# Fitting an antibody to an acidic patch on a GYD family protein

A surface crowded with glutamate and aspartate is awkward to bind. Carboxylates hold tightly to water, and a binder that covers them has to offer hydrogen bonds or positive charge in return. That was the problem posed by this site on a GYD family protein from Natrialbaceae, and the binder was an antibody Fv. All structures and binding outcomes here were computed, not measured.

Target sequence: MPPYITLWQFTEQGAASIRDSPDRIDRIEEQFEDLGGELESFDMLMGQYDTITISEFPDVETAAQAVLSVTEAGNVRLDIPQVFERDATREGLESMP

Starting Fv sequence: VH: QVQLVQSGAEVKKPGSSVKVSCKASGGTSDSNLFSWVRQAPGQGLEWMGWINPTVGTTNYAQKFQGRVIITADESSNTAYMELNSLKSEDTAVYYCAKKNYEDDEDDEDGPESPFSIWGQGTMVTVSS VL: DIVLTQTPLSLPVSLGDQASISCRSSQSLLSTFGHDKLHWYLQKPGQSPKLLIYKASNRASGVPDRFSGSGSGTDFTLKISRVEAEDLGVYFCSQNLRIDNITFGAGTKLELK

Binder residues carry HC or LC, for heavy or light chain, and all others belong to the target. Numbering is sequential along each chain and follows no antibody scheme. In each trial, a script made several replacements in the best design so far.

## The acidic helix and its flanks

Trial 1 combined HC N52V, HC K99G and HC E112P. The asparagine had hydrogen-bonded to the backbone of D34, the lysine had formed a salt bridge with E33, and the glutamate, close to E33, had bonded to E30 through its backbone. The binder ended up binding worse in the prediction. It could not be placed reliably, perhaps because all three replacements removed hydrogen-bond donors.

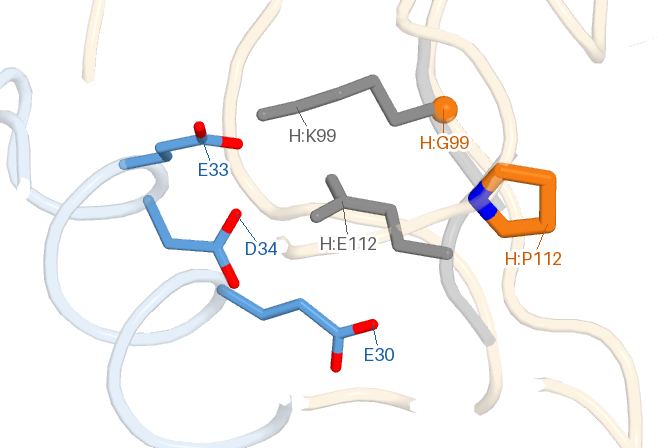
HC E112P and HC K99G are laid onto the earlier pose near E30, E33 and D34, with old side chains gray, new ones orange and target residues blue. Throughout, dashed lines are the polar contacts of just the one model drawn; the text goes by what most predictions agree on, which may be fewer bonds.

Trial 2 made HC S31H, HC W50N and HC P111H. The serine had hydrogen-bonded to D34, the tryptophan had rested on G36, and the proline had grazed E30. The prediction classed this mutant as affinity-reducing. Its pose was uncertain, though losing a broad ring against a glycine was a plausible cost.

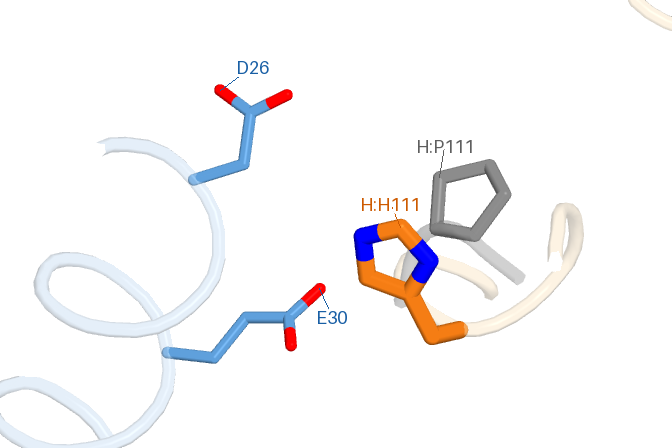
HC P111H is laid onto the earlier pose beside D26 and E30.

Trial 3 brought HC D30S, HC T57Y, HC K99L and LC I99V. The old HC residues had, respectively, brushed D34, leaned on P58 and paired with E33. The isoleucine had lain against E33 and G36 through E38, with a backbone hydrogen bond to E38. These replacements were expected to lower affinity. No dependable pose emerged to show why, although the lysine's charge was again missing.

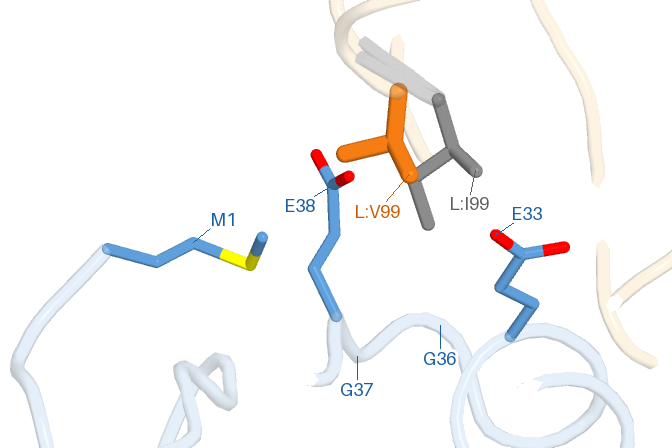
LC I99V is overlaid on the earlier pose with M1, E33, G36, G37 and E38.

Trial 4 tried HC T57M, HC K99Y and LC F33Y. The threonine had touched P58 and the lysine E33, while the phenylalanine had nestled among I25, E29 and strand residues L39 through F42. Predicted binding ended up worse, and the pose was unresolved. Either the lost charge or a hydroxyl entering a partly nonpolar patch could have contributed.

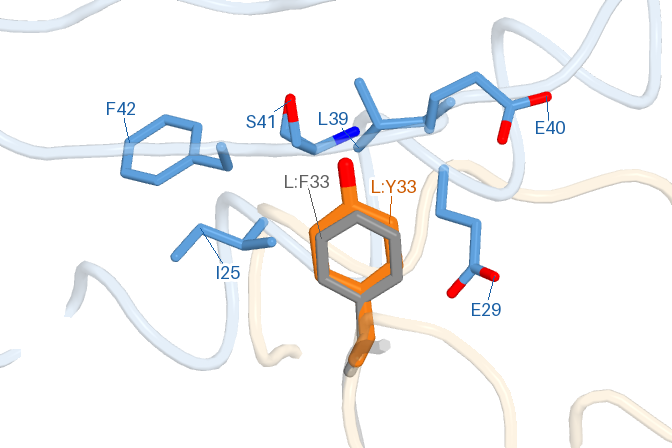
LC F33Y is overlaid on the earlier pose among I25, E29 and L39 through F42.

## The strand and the neighbouring helices

Trial 5, still on the starting design, paired HC E108D with LC I99Q. The glutamate had no lasting contact, while the isoleucine had covered E33 and G36 through E38. The mutant was computed to be affinity-enhancing, and both replacements were kept.

LC Q99 retained the backbone bond to E38 and the packing, except against G37. HC D108 sat near the like charge of D23. Elsewhere, HC L33 reached L35, HC N52 bonded to Q65 and HC V55 met E61. Glutamine may have suited the polar surroundings, but its effect was not isolated.

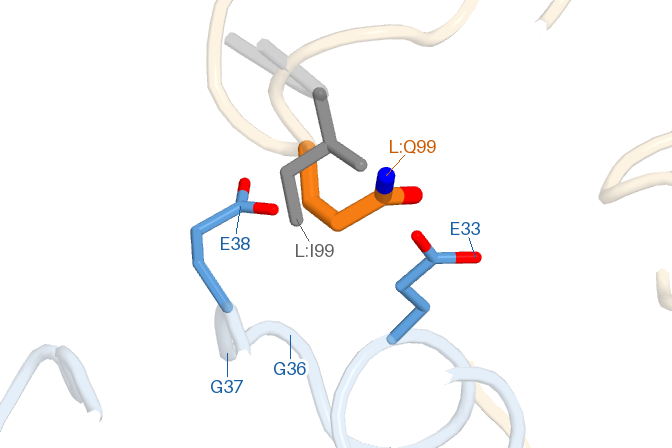
LC I99Q is shown with E33, G36, G37 and E38.

Trial 6 made HC N32K, HC N52S, LC S31G and LC F33L. HC N32 had skimmed D34, and HC N52 had bonded to Q65 and the L35 backbone. LC S31 had bonded to E29, beside the patch occupied by LC F33. The set was expected to lower affinity.

The bonds to Q65 and E29 disappeared, and leucine reached I25, E29 and L39 but not E40 through F42. New bonds from HC S52 and LC T32 to the target backbone apparently did not compensate.

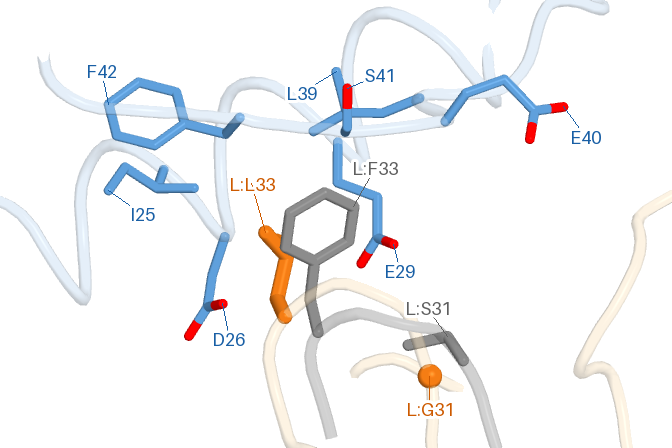
LC F33L and LC S31G are shown with I25, D26, E29 and L39 through F42.

Trial 7 combined HC V55S, LC L97H and LC Q99N. The valine had pressed against E61 and Q65, the leucine had grazed E38, and the glutamine had spanned E33, G36 and E38. The modelled binder ended up binding worse. LC N99 gained bonds to the backbone of E33 and G37 but packed only against G36, while HC S55 merely brushed T62 and Q65. Lost packing may have outweighed the added bonds.

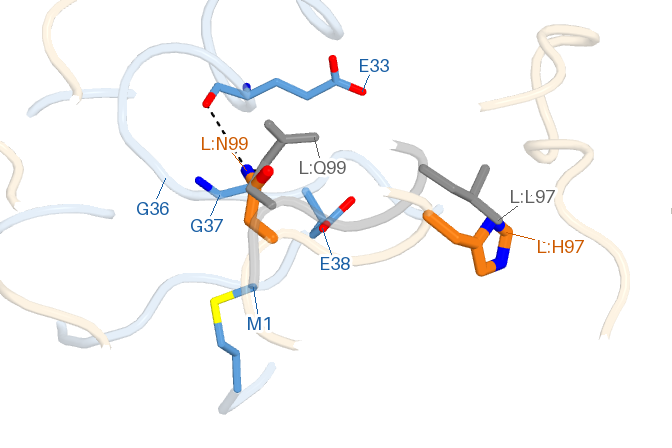
LC Q99N and LC L97H are shown with M1, E33 and G36 through E38.

Trial 8 introduced HC V55T, HC T58P, HC K99G and LC F33L. The valine had contacted E61 and Q65, and the threonine nothing consistently. The lysine now paired with D34, and the phenylalanine still lay between helix and strand. The predicted classification was affinity-reducing.

Glycine lost the salt bridge, HC T55 made only glancing contacts, and leucine again fell short of E40 through F42. Any of these could have mattered, despite new hydrogen bonds elsewhere to D34 and E40.

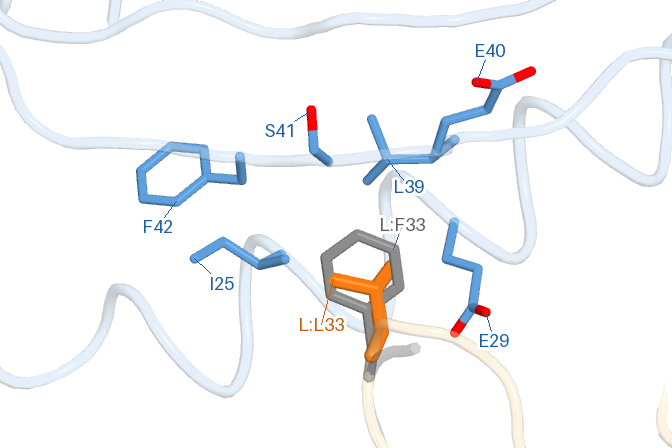
LC F33L is shown against I25, E29 and L39 through F42.

## Across the HC and LC loops

Trial 9 made HC P111L, LC D36N and LC L97K. The proline had skimmed E30 and the leucine E38, while the aspartate had no regular partner. These replacements were expected to raise affinity, and all were carried forward.

The contacts did not explain it: the new residues touched no more than the old, and LC Q99 stopped packing against E38. Removing an acid and adding a lysine may have eased longer-range repulsion from the target.

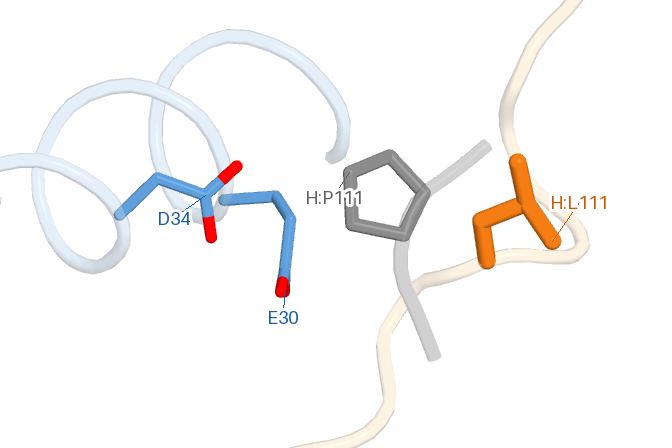
HC P111L is shown near E30 and D34.

Trial 10 tried HC V55I, HC T57V and HC E112L. The valine had met E61 and Q65, the threonine had rested on P58 and bonded to D59, and the glutamate had lain against E30. Predicted binding ended up far worse, with no trustworthy pose. Valine lacks the hydroxyl that could bond to D59, which was one possible cost.

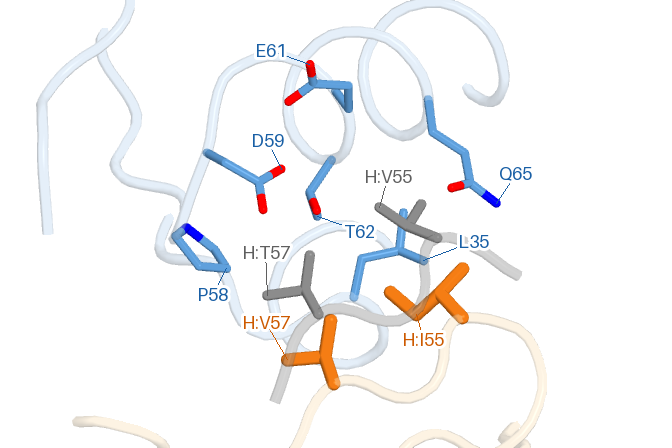
HC V55I and HC T57V are shown with L35, P58, D59, E61, T62 and Q65.

Trial 11 combined HC S31N, HC V55S and LC R98Y. The serine had by now bonded to Q65, and the valine had touched E61 and Q65. The arginine had lain along E38, forming salt bridges with E40 and E56. The mutant was predicted to be strongly affinity-reducing. Its placement was uncertain, but taking a cation away from clustered glutamates was a likely contributor.

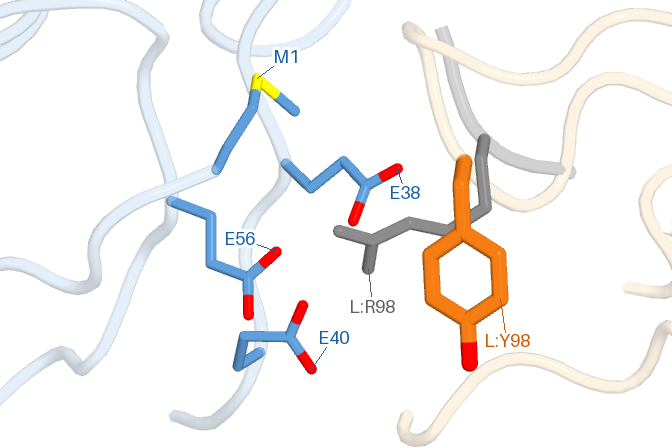
LC R98Y is shown with M1, E38, E40 and E56.

Trial 12 brought HC L33F, HC T57S and HC D109E. The leucine had covered D34 and L35, the threonine had engaged P58 and D59, and the aspartate had sat near D23. The set was expected to lower affinity sharply.

Serine preserved the threonine's contacts and added a bond to T62, while HC E109 found no partner. The phenylalanine lost L35, HC N52 lost its bond to Q65, and HC V55 left E61. The larger ring may have displaced the neighbouring loop.

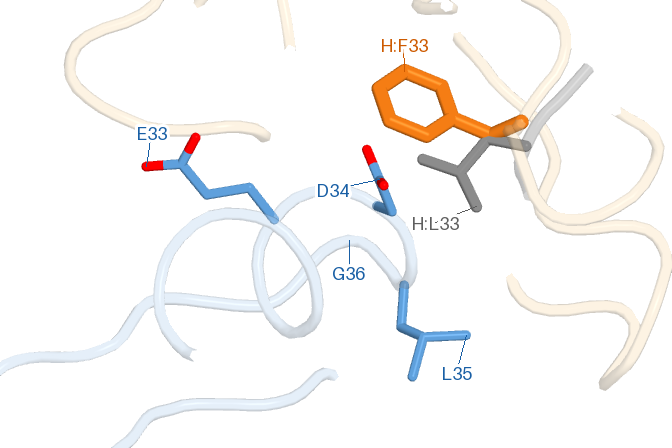
HC L33F is shown beside E33, D34, L35 and G36.

Trial 13 paired HC E112Q with LC F33G. The glutamate had touched E30 despite their like charges, and the phenylalanine had contacted I25, E29 and L39 through F42. The binder ended up far worse in predicted binding and had no settled pose. Deleting the ring probably cost more than neutralizing the acid could return.

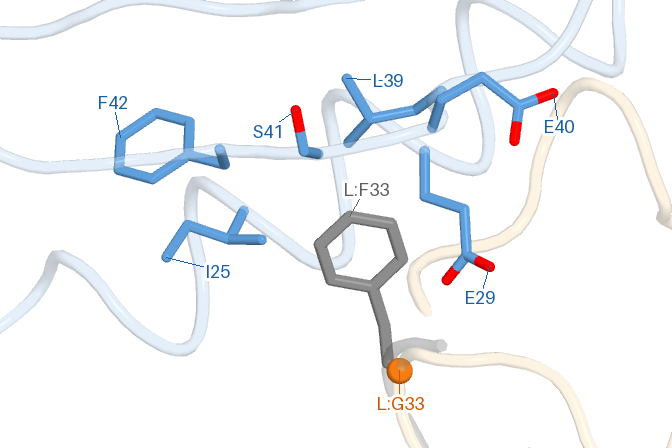
LC F33G is laid onto the earlier pose among I25, E29 and L39 through F42.

## The long HC loop and the rim

Trial 14 made HC L33W, HC V55T, HC L111Q and HC S113N. HC L33 had rested on D34 and L35, and HC V55 on E61 and Q65. HC L111 had grazed E30, and the serine had no persistent contact. The computed classification was strongly affinity-reducing. New contacts could not be assigned, though tryptophan may have been too bulky against the helix.

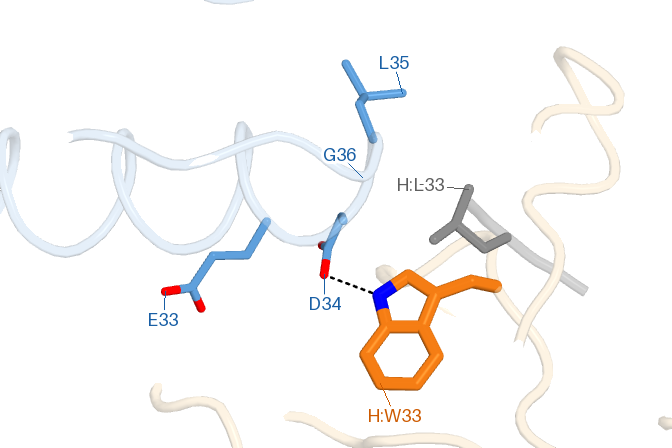
HC L33W is shown beside E33, D34, L35 and G36.

Trial 15 combined HC D107G, HC P114G and LC D100E. Neither HC residue had held a contact, and the LC aspartate had brushed M1 and E38. The replacements were expected to raise affinity, and they joined the best design so far.

The glycines made no lasting contact, and LC E100 sat near the like charge of E38. However, HC N32 gained a backbone bond to D34, HC N52 bonded to the L35 backbone, and HC L111 settled onto E30. A more flexible, less acidic loop may have allowed a closer fit.

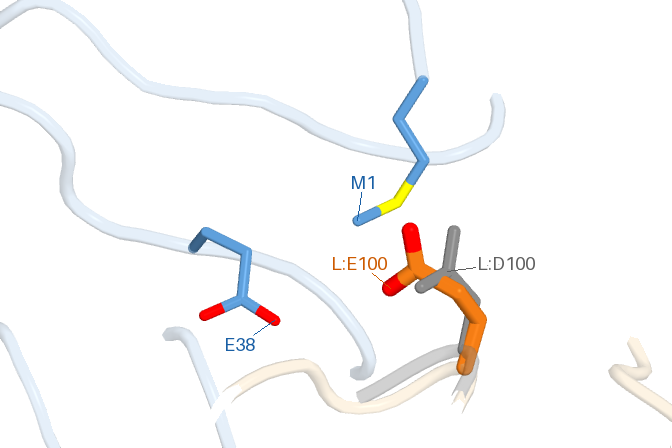
LC D100E is shown with M1 and E38.

Trial 16 introduced HC T54V, HC Y101F, HC G110R and LC T32N. HC T54 had leaned on Q65 and the tyrosine on D34, while the glycine had no steady partner and LC T32 had skimmed E40. The binder ended up binding better in the prediction, and all four were kept.

Valine stayed on Q65, phenylalanine covered E30 as well as D34, and asparagine bonded to the E40 backbone. The arginine made no consistent contact, so any help from it may have come through overall charge.

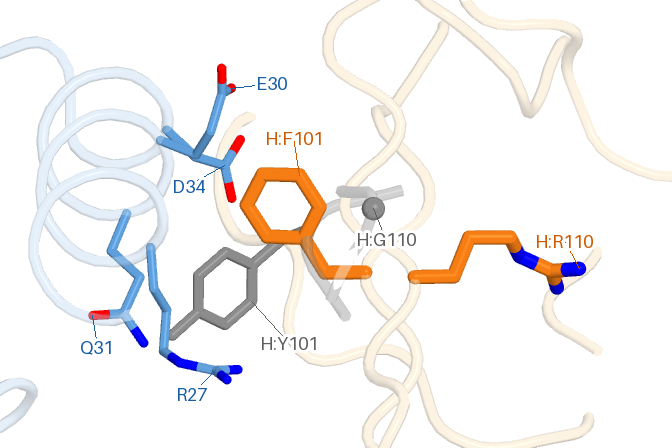
HC Y101F and HC G110R are shown with R27, E30, Q31 and D34.

## The whole interface

The best design overall came from trial 16 and also carried the replacements from trials 5, 9 and 15. It was predicted to bind far better than the start.

Final Fv sequence: VH: QVQLVQSGAEVKKPGSSVKVSCKASGGTSDSNLFSWVRQAPGQGLEWMGWINPVVGTTNYAQKFQGRVIITADESSNTAYMELNSLKSEDTAVYYCAKKNFEDDEDGDDRLESGFSIWGQGTMVTVSS VL: DIVLTQTPLSLPVSLGDQASISCRSSQSLLSNFGHNKLHWYLQKPGQSPKLLIYKASNRASGVPDRFSGSGSGTDFTLKISRVEAEDLGVYFCSQNKRQENITFGAGTKLELK

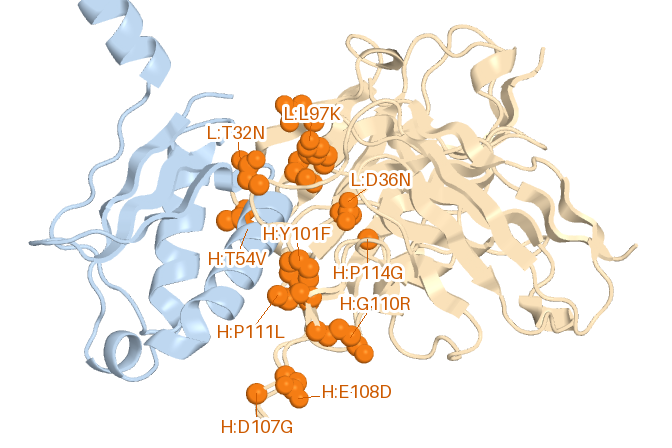
The final complex shows the target in pale blue and the binder in pale orange, with side chains that differ from the start as orange spheres.

Because no replacement was tested alone, this target's preferences remained inferences. On the light chain, the predictions favored phenylalanine at LC 33, between helix and strand, and glutamine at LC 99. They also favored cations facing the acid clusters: LC K37 and LC K55 at the helix around E30, and LC R98 at E40 and E56.

On the heavy chain, they favored modest nonpolar side chains at HC L33 and HC V55, with rings at HC W50 and HC F101. Polar support came from HC K99 beside D34 and from hydrogen bonds joining HC N52 to Q65 and HC T57 to D59. At the rim, less negative charge and glycines in the long HC loop accompanied predicted gains.

The predictions disfavored sets that enlarged HC L33, replaced LC F33, HC V55 or HC T57, or removed the charge of HC K99 or LC R98. Nor did they favor removing acids indiscriminately, since every variant that replaced HC E112 was predicted to bind worse.